Side-chain changes in a nanobody modelled against a BolA/IbaG family protein

A helical tyrosine, flanked by glutamines and an alanine, marked the site studied on the target, a BolA/IbaG family iron-sulfur metabolism protein. Every structure and outcome described here was computed, and none was measured.

Target sequence: MNQEELQAFLSEKLPDCSIRVSSPDGYHFEAEVVGERFEGMNRVKRQQTVYAVVSHLLADNTVHALSLKVRTPGEL

Starting nanobody: QVQLVESGGGSVQAGGSLRLSCAASGRTDSIDAMAWFRQAPGKERENVAVIFLSNDSTYYAESVKGRFTISRDNAKNTVYLQMNSLKPEDTAVYYCAAIELYVNGDRYSVKDSYWGQGTQVTVSS

The two are predicted to dock like this:
């Protein structure tokens, strides 16, 4: 899986969010997820929400590692 | 080393309910999340529901929201999937999974995952 594929997958599963994925080494992925749905959530809960969406991809090693930055539009 | 045993599968008519159980044994103290996955014939395995053990936060696939509920019994190391308003498209083998995470700051990876052998759910119209 490459960064464009993971970005499309996340955008499909979280259509109310703006999503940017990068993977400079093709091995570790970074995802920035911005959405109003995260209002009132602490950092761990936001990360858990996004992790759950991709949990099978990490569990089967389609995605090796994922760094998550999850914010609301108001926090930009 | 974690062993998972699923139970509660079976056949029901559309609109019916089933309750799946997943009993975990072994070295369960490092498990971060428990989840239900399902696989229908000729399809890829898909996530159904996840519960995070640290804070009981839950996630559901859109196809089951409002119909399925994941829960757990801390004293029994058991996770449940209550399935209501069942549809023929819910027919699949349901797998319980236990997931150990490696978290360093914002970075997530799976340290280990453990899977049960699955339980068949059949929903007839």
């Amino acid at each position: 899986m490459n960064q464009e594929e993971l970005q499309a997958f996340l955008s499909e599963k979280l259509p109310d969010c703006s999503i940017r994925v990068s993977s400079p080494d093709g091995y570790h992925f970074e995802a920035e997820v911005v959405g109003e749905r995260f209002e009132g959530m602490n950092r761990v809960k936001r990360q858990q929400t996004v992790y759950a969406v991709v949990s099978h991809l990490l569990a089967d090693n389609t995605v090796h590692a994922l760094s998550l930055k999850v914010r609301t539009p108001g926090e930009l | 080393q974690v062993q998972l045993v699923e139970s509660g599968g079976g056949s029901v008519q559309a609109g019916g309910s089933l309750r799946l159980s997943c009993a975990a044994s072994g070295r369960t103290d490092s498990i971060d999340a428990m989840a239900w996955f399902r696989q229908a014939p000729g399809k890829e395995r898909e996530n159904v529901a996840v519960i995070f053990l640290s804070n009981d936060s839950t996630y559901y696939a859109e196809s089951v929201k409002g119909r399925f509920t994941i829960s757990r019994d801390n004293a029994k190391n058991t996770v449940y999937l209550q399935m209501n308003s069942l549809k023929p498209e819910d027919t699949a083998v349901y797998y319980c999974a236990a997931i150990e995470l490696y978290v360093n700051g914002d970075r997530y990876s799976v340290k280990d995952s453990y899977w049960g052998q699955g339980t068949q759910v059949t929903v007839s119209s």

Residues were numbered sequentially along each chain, not by an antibody scheme. In the starting model, binder Phe52 of CDR2 and Leu101 and Tyr108 of CDR3 surrounded target Tyr51, while binder Val50, Phe52 and Tyr59 covered target Ala52. The CDR3 backbone also paired with a target strand at Leu66 and Leu68. Each candidate was made by changing the best binder available at that point, called the parent sequence.

(1) For Phe52→Asn with Val110→Thr, the prediction was a large setback. In the parent sequence, Phe52 lay against target Gln48, Tyr51 and Ala52, and Val110 in CDR3 against target Leu58 and Ala59. The candidate could not be placed reliably. Both changes put polar groups where nonpolar ones had packed, a plausible cost that could not be assigned to either alone.

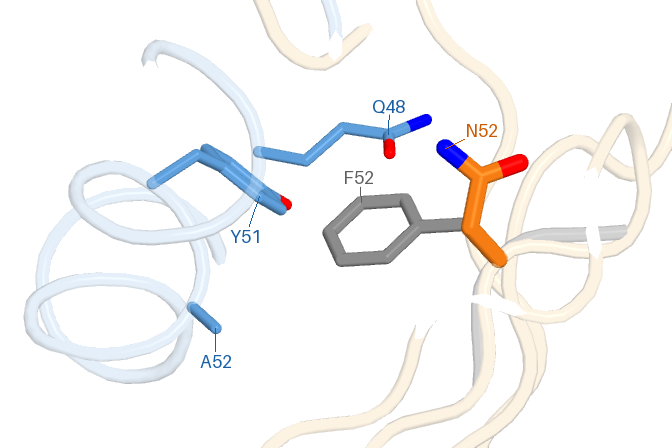
Phe52→Asn is overlaid on the parent pose near target Gln48, Tyr51 and Ala52, with the old side chain gray, the new one orange and target residues blue. The close-ups each come from a single predicted structure, whose polar contacts are dashed; the text goes by what most predictions agree on, which may be fewer bonds.

(2) Once Tyr59→Asp and Asp106→Thr were made, the binder was predicted to hold the target far more loosely than the parent sequence. Tyr59 in CDR2 had covered target Ala52 and Val53, while Asp106 in CDR3 had hydrogen-bonded to target Gln47 and, backbone to backbone, Leu68. No dependable complex emerged. A carboxylate probably suited that nonpolar patch poorly, although its effect was not isolated.

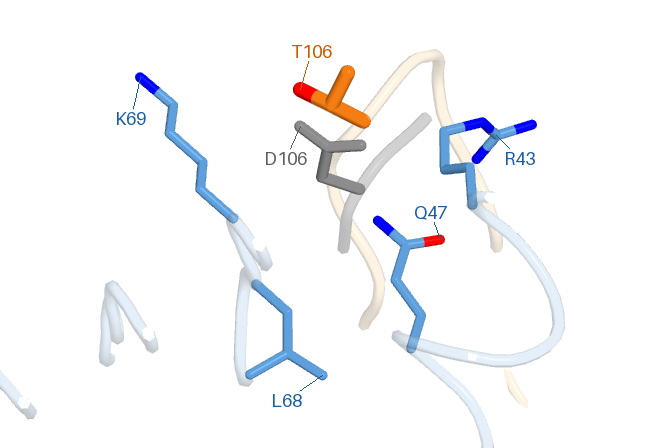
Asp106→Thr is shown with target Arg43, Gln47, Leu68 and Lys69.

(3) With Phe52→Leu in place, the parent sequence remained by far the better predicted binder. The ring had met target Gln48, Tyr51 and Ala52, whereas the leucine candidate had no well-defined position. Since leucine is also nonpolar, hydrophobicity alone seemed insufficient, and the broad, flat ring probably mattered.

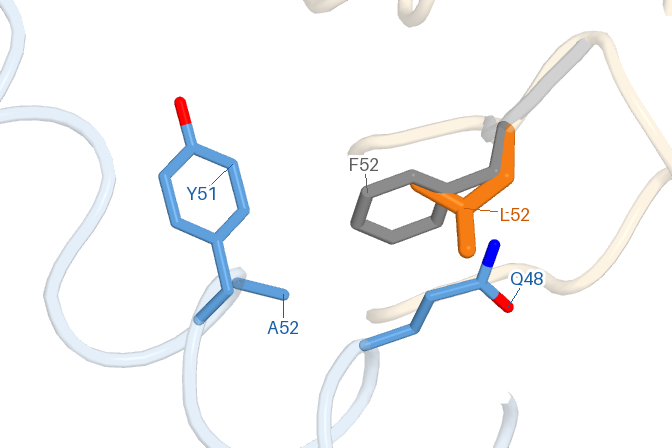
Phe52→Leu is overlaid on the parent pose beside target Gln48, Tyr51 and Ala52.

(4) Introduced into CDR3, Ser113→Ile compromised the predicted affinity. Serine had only grazed target Ala59, and isoleucine packed against it, but binder framework residue Asn47 lost its hydrogen bond to target Ser55. The added bulk may have shifted the binder, gaining a local contact at the expense of one elsewhere.

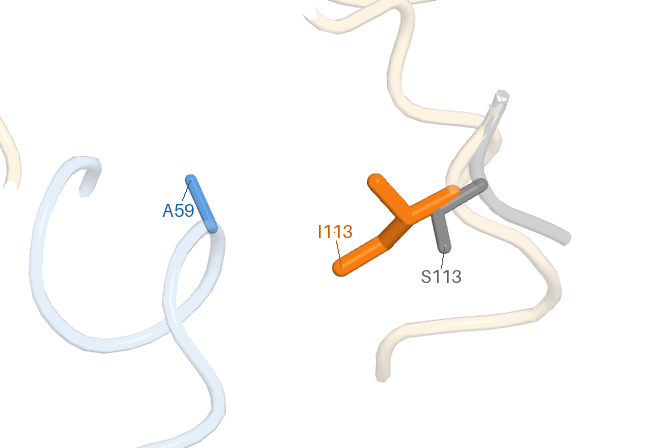
Ser113→Ile is shown beside target Ala59, with the parent binder overlaid on the new pose.

(5) The computed result for Tyr108→Asp was a severe setback. Tyrosine had packed against target Gln47, Tyr51 and Leu68, hydrogen-bonded to Gln47 and paired its backbone with Leu66. The model could not settle on a placement for the candidate. A short, charged side chain presumably could not fill this space between helix and strand, and would be costly to remove from water.

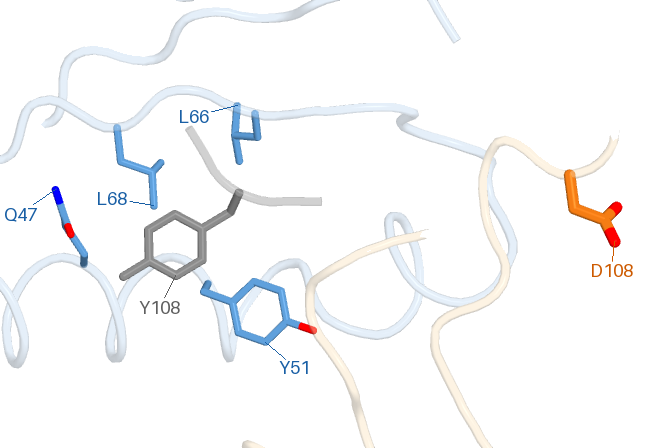
Tyr108→Asp is overlaid on the parent pose among target Gln47, Tyr51, Leu66 and Leu68.

(6) After Tyr59→Asp and Tyr108→Lys, the modelled grip was much weaker than that of the parent sequence. Charges replaced both the ring over target Ala52 and Val53 and the ring against target Gln47, Tyr51 and Leu68, leaving no trustworthy arrangement. Lost aromatic packing was a likely cause, with each position's share unresolved.

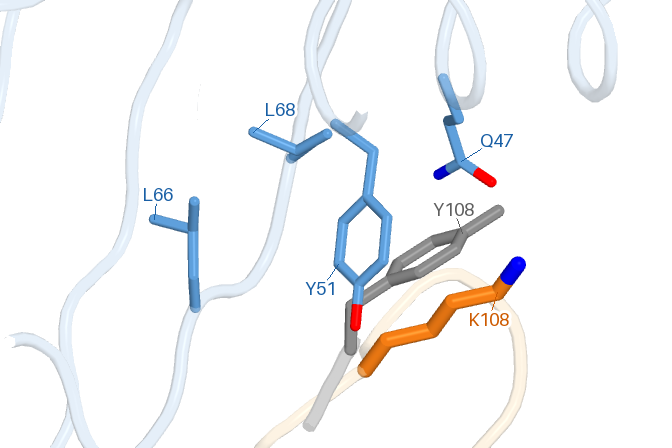
Tyr108→Lys is shown with target Gln47, Tyr51, Leu66 and Leu68.

(7) When Phe52→Ile and Arg107→Ser went in together, the parent sequence was still predicted to bind better. Isoleucine kept target Tyr51 but not Gln48 or Ala52. In CDR3, serine gave up arginine's hydrogen bond to target His28 and merely brushed Leu66 and Ser67. Binder Val50 and Tyr59 also left target Ala52, binder Asn47 exchanged its bond to target Ser55 for contact with His56, and binder Phe37 reached target Ala59 and Asp60. This suggested a shift toward framework contacts that did not repay the losses in the loops.

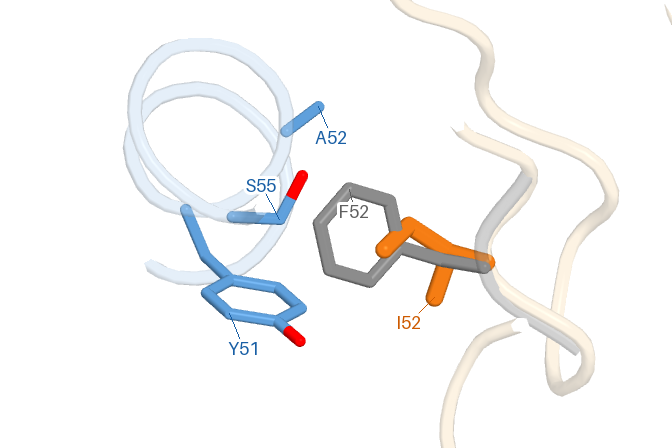
Phe52→Ile is shown near target Tyr51, Ala52 and Ser55, with the parent binder overlaid on the new pose.

(8) Introduced together, Asn55→Leu and Asp106→Ala lowered the expected affinity. Leucine in CDR2 lost asparagine's hydrogen bond to target Gln48 and scarcely reached Val44. Alanine kept the backbone pairing with target Leu68 but lost the bond to Gln47. New hydrogen bonds, from binder Asn47 to the target Ala52 backbone and binder Ser57 to target Gln48, apparently did not compensate.

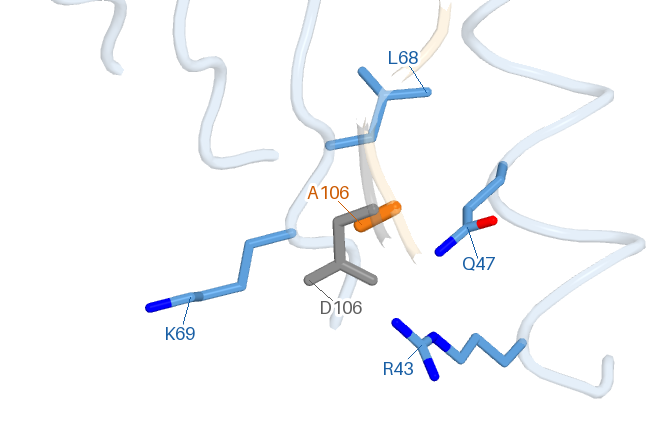
Asp106→Ala is shown with target Arg43, Gln47, Leu68 and Lys69.

(9) Gly105→Leu with Tyr108→Pro amounted to a major predicted setback. Gly105 in CDR3 had lightly touched target Gln47, and the candidate's own contacts could not be established. Proline lacks both the aromatic ring and the backbone amide hydrogen, so it may have disrupted packing and the pairing with target Leu66. Replacing a flexible glycine could also have strained the loop.

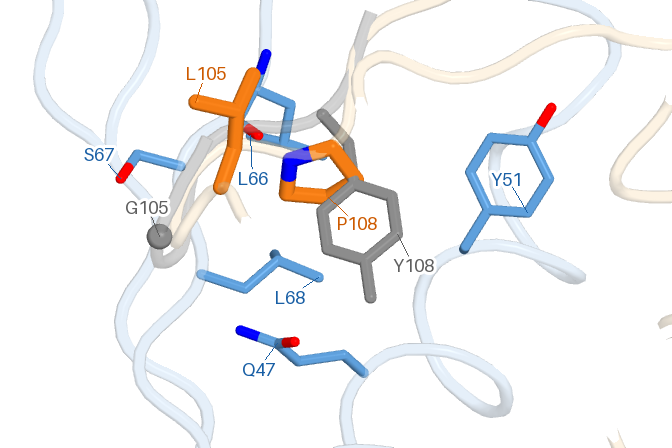
Tyr108→Pro and Gly105→Leu are shown with target Gln47, Tyr51, Leu66, Ser67 and Leu68.

(10) Once Tyr108→Phe was made, the binder was expected to hold about as tightly as the parent sequence, which was retained. Phenylalanine preserved the packing against target Gln47, Tyr51 and Leu68 and the backbone bond to Leu66, losing only the hydrogen bond to Gln47. The ring therefore appeared important and its hydroxyl dispensable.

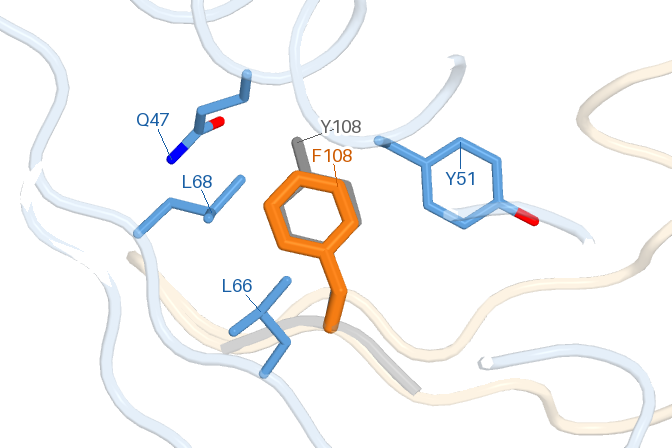
Tyr108→Phe is shown with target Gln47, Tyr51, Leu66 and Leu68.

(11) Phe52→Ala left the parent sequence much the stronger binder in the prediction. No reliable complex was obtained. A methyl group presumably could not span target Gln48, Tyr51 and Ala52 as the ring had, consistent with the result for leucine.

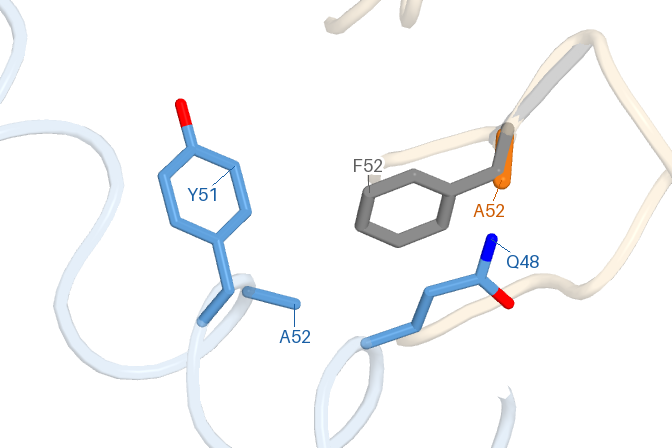
Phe52→Ala is overlaid on the parent pose beside target Gln48, Tyr51 and Ala52.

(12) Placed in the binder, Tyr108→Arg reduced the computed affinity. The decline was milder than with aspartate, but the candidate's position was again uncertain, so contacts could not explain the difference. Arginine's long, charged side chain seemed an inadequate substitute for a ring against target Tyr51 and Leu68.

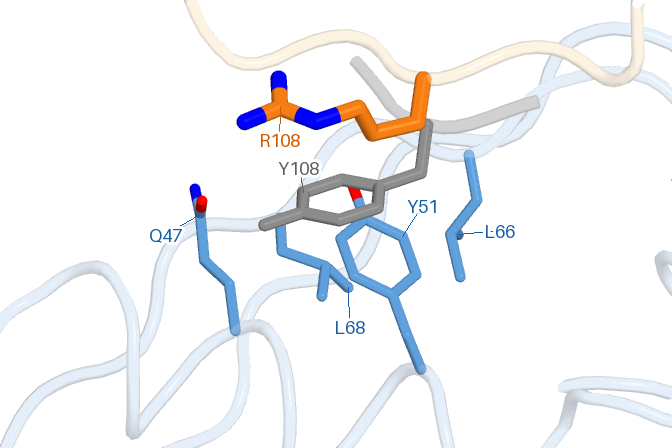
Tyr108→Arg is shown with target Gln47, Tyr51, Leu66 and Leu68.

(13) For Ala33→Met with Leu101→Trp, the prediction was an improvement, and this candidate became the parent sequence. Alanine in CDR1 had made no consistent contact, whereas methionine reached target Ser55. Tryptophan lay against target Leu58, where leucine had met Tyr51. Binder Ile99 also gained contact with target Leu58, and binder Ser57 and Tyr59 hydrogen-bonded to target Gln48 and Thr49, respectively. A close approach of like charges, binder Lys65 and target Arg37, disappeared. These gains apparently outweighed the lost bonds from binder Asp106 to target Leu68 and binder Tyr108 to target Gln47. Larger nonpolar side chains may have filled the interface better, though neither could be credited alone.

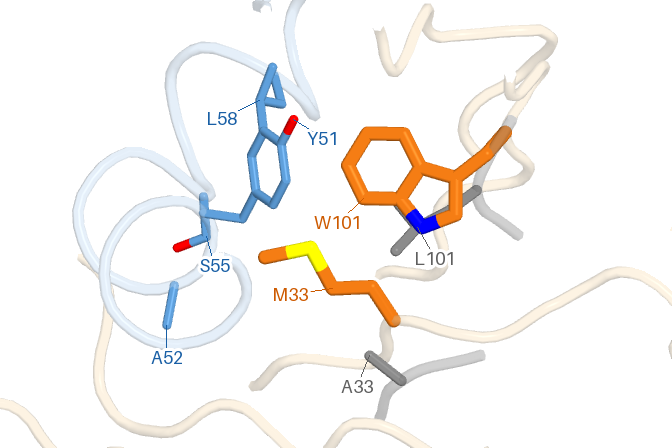
Ala33→Met and Leu101→Trp are shown with target Tyr51, Ala52, Ser55 and Leu58.

(14) After Phe52→Arg, the predicted hold was far looser than that of the new parent sequence. Phenylalanine had still rested on target Gln48, Tyr51 and Ala52, and the arginine candidate could not be positioned with confidence. Size was evidently not enough, and a flexible, charged side chain probably fitted this uncharged surface poorly.

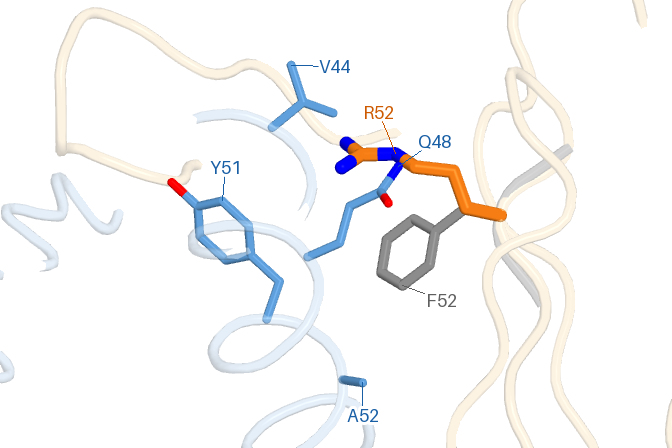
Phe52→Arg is overlaid on the parent pose near target Val44, Gln48, Tyr51 and Ala52.

(15) With Asp106→Gly, the parent sequence was roughly matched in predicted binding, and the change was not kept. Asp106 had by then formed a salt bridge with target Arg43. Glycine only skimmed Arg43 and Gln47, while binder Trp101 gained contact with target Tyr51. Either the salt bridge contributed little or the new packing offset its loss.

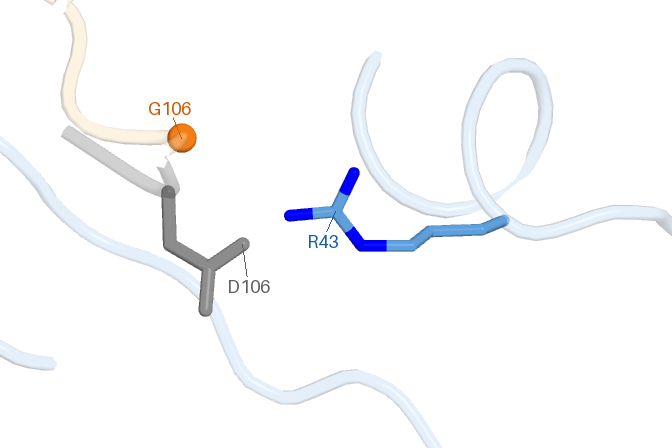
Asp106→Gly is shown beside target Arg43.

(16) Introduced into CDR2, Asn55→Asp improved the predicted affinity and was carried forward. Aspartate kept the hydrogen bond to target Gln48 and added a salt bridge with Lys45, so the gain plausibly came from complementary charge with little change in shape. Binder Asn47 bonded to the target Ala52 backbone, and the binder Asp106 backbone to target Tyr51 and Leu68, while binder Tyr59 lost its bond to target Thr49.

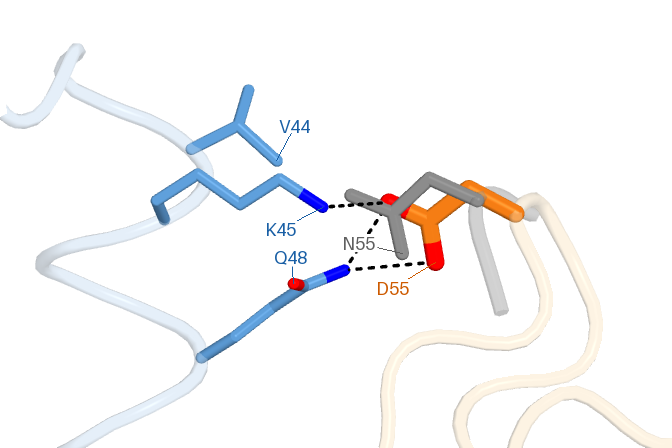
Asn55→Asp is shown with target Val44, Lys45 and Gln48.

The best design combined Ala33→Met, Asn55→Asp and Leu101→Trp. It was predicted to bind far better than the starting nanobody, and its interface was modelled with confidence.

Final sequence: QVQLVESGGGSVQAGGSLRLSCAASGRTDSIDMMAWFRQAPGKERENVAVIFLSDDSTYYAESVKGRFTISRDNAKNTVYLQMNSLKPEDTAVYYCAAIEWYVNGDRYSVKDSYWGQGTQVTVSS

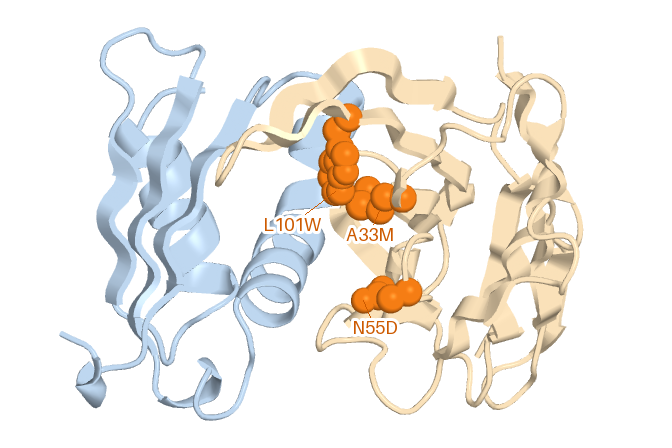
The whole final complex is shown with the target pale blue, the binder pale orange and side chains that differ from the start as orange spheres.

Against this target, the predictions favored aromatic rings at binder positions 52 and 108, set against the target helix around Gln48, Tyr51 and Ala52. No tested replacement matched Phe52, whereas either tyrosine or phenylalanine served at 108. In the final model, binder Tyr59 extended the cover of that helix, and the backbones of binder residues 106, 108 and 110 paired with target Leu68, Leu66 and His64.

Around this core, the predictions favored an acidic residue at binder position 55, facing target Lys45, and methionine at 33 together with tryptophan at 101. Met33 still touched target Ser55 in the final model, but Trp101 was not among its contacts, leaving that residue's role uncertain. The aspartate side chain at binder 106 appeared dispensable in the later parent sequence. The models disfavored aliphatic or charged replacements of Phe52, charged replacements of Tyr108, and isoleucine at 113. Aspartate at binder 59 and proline at 108 also looked worth avoiding, although each was tested only alongside another change.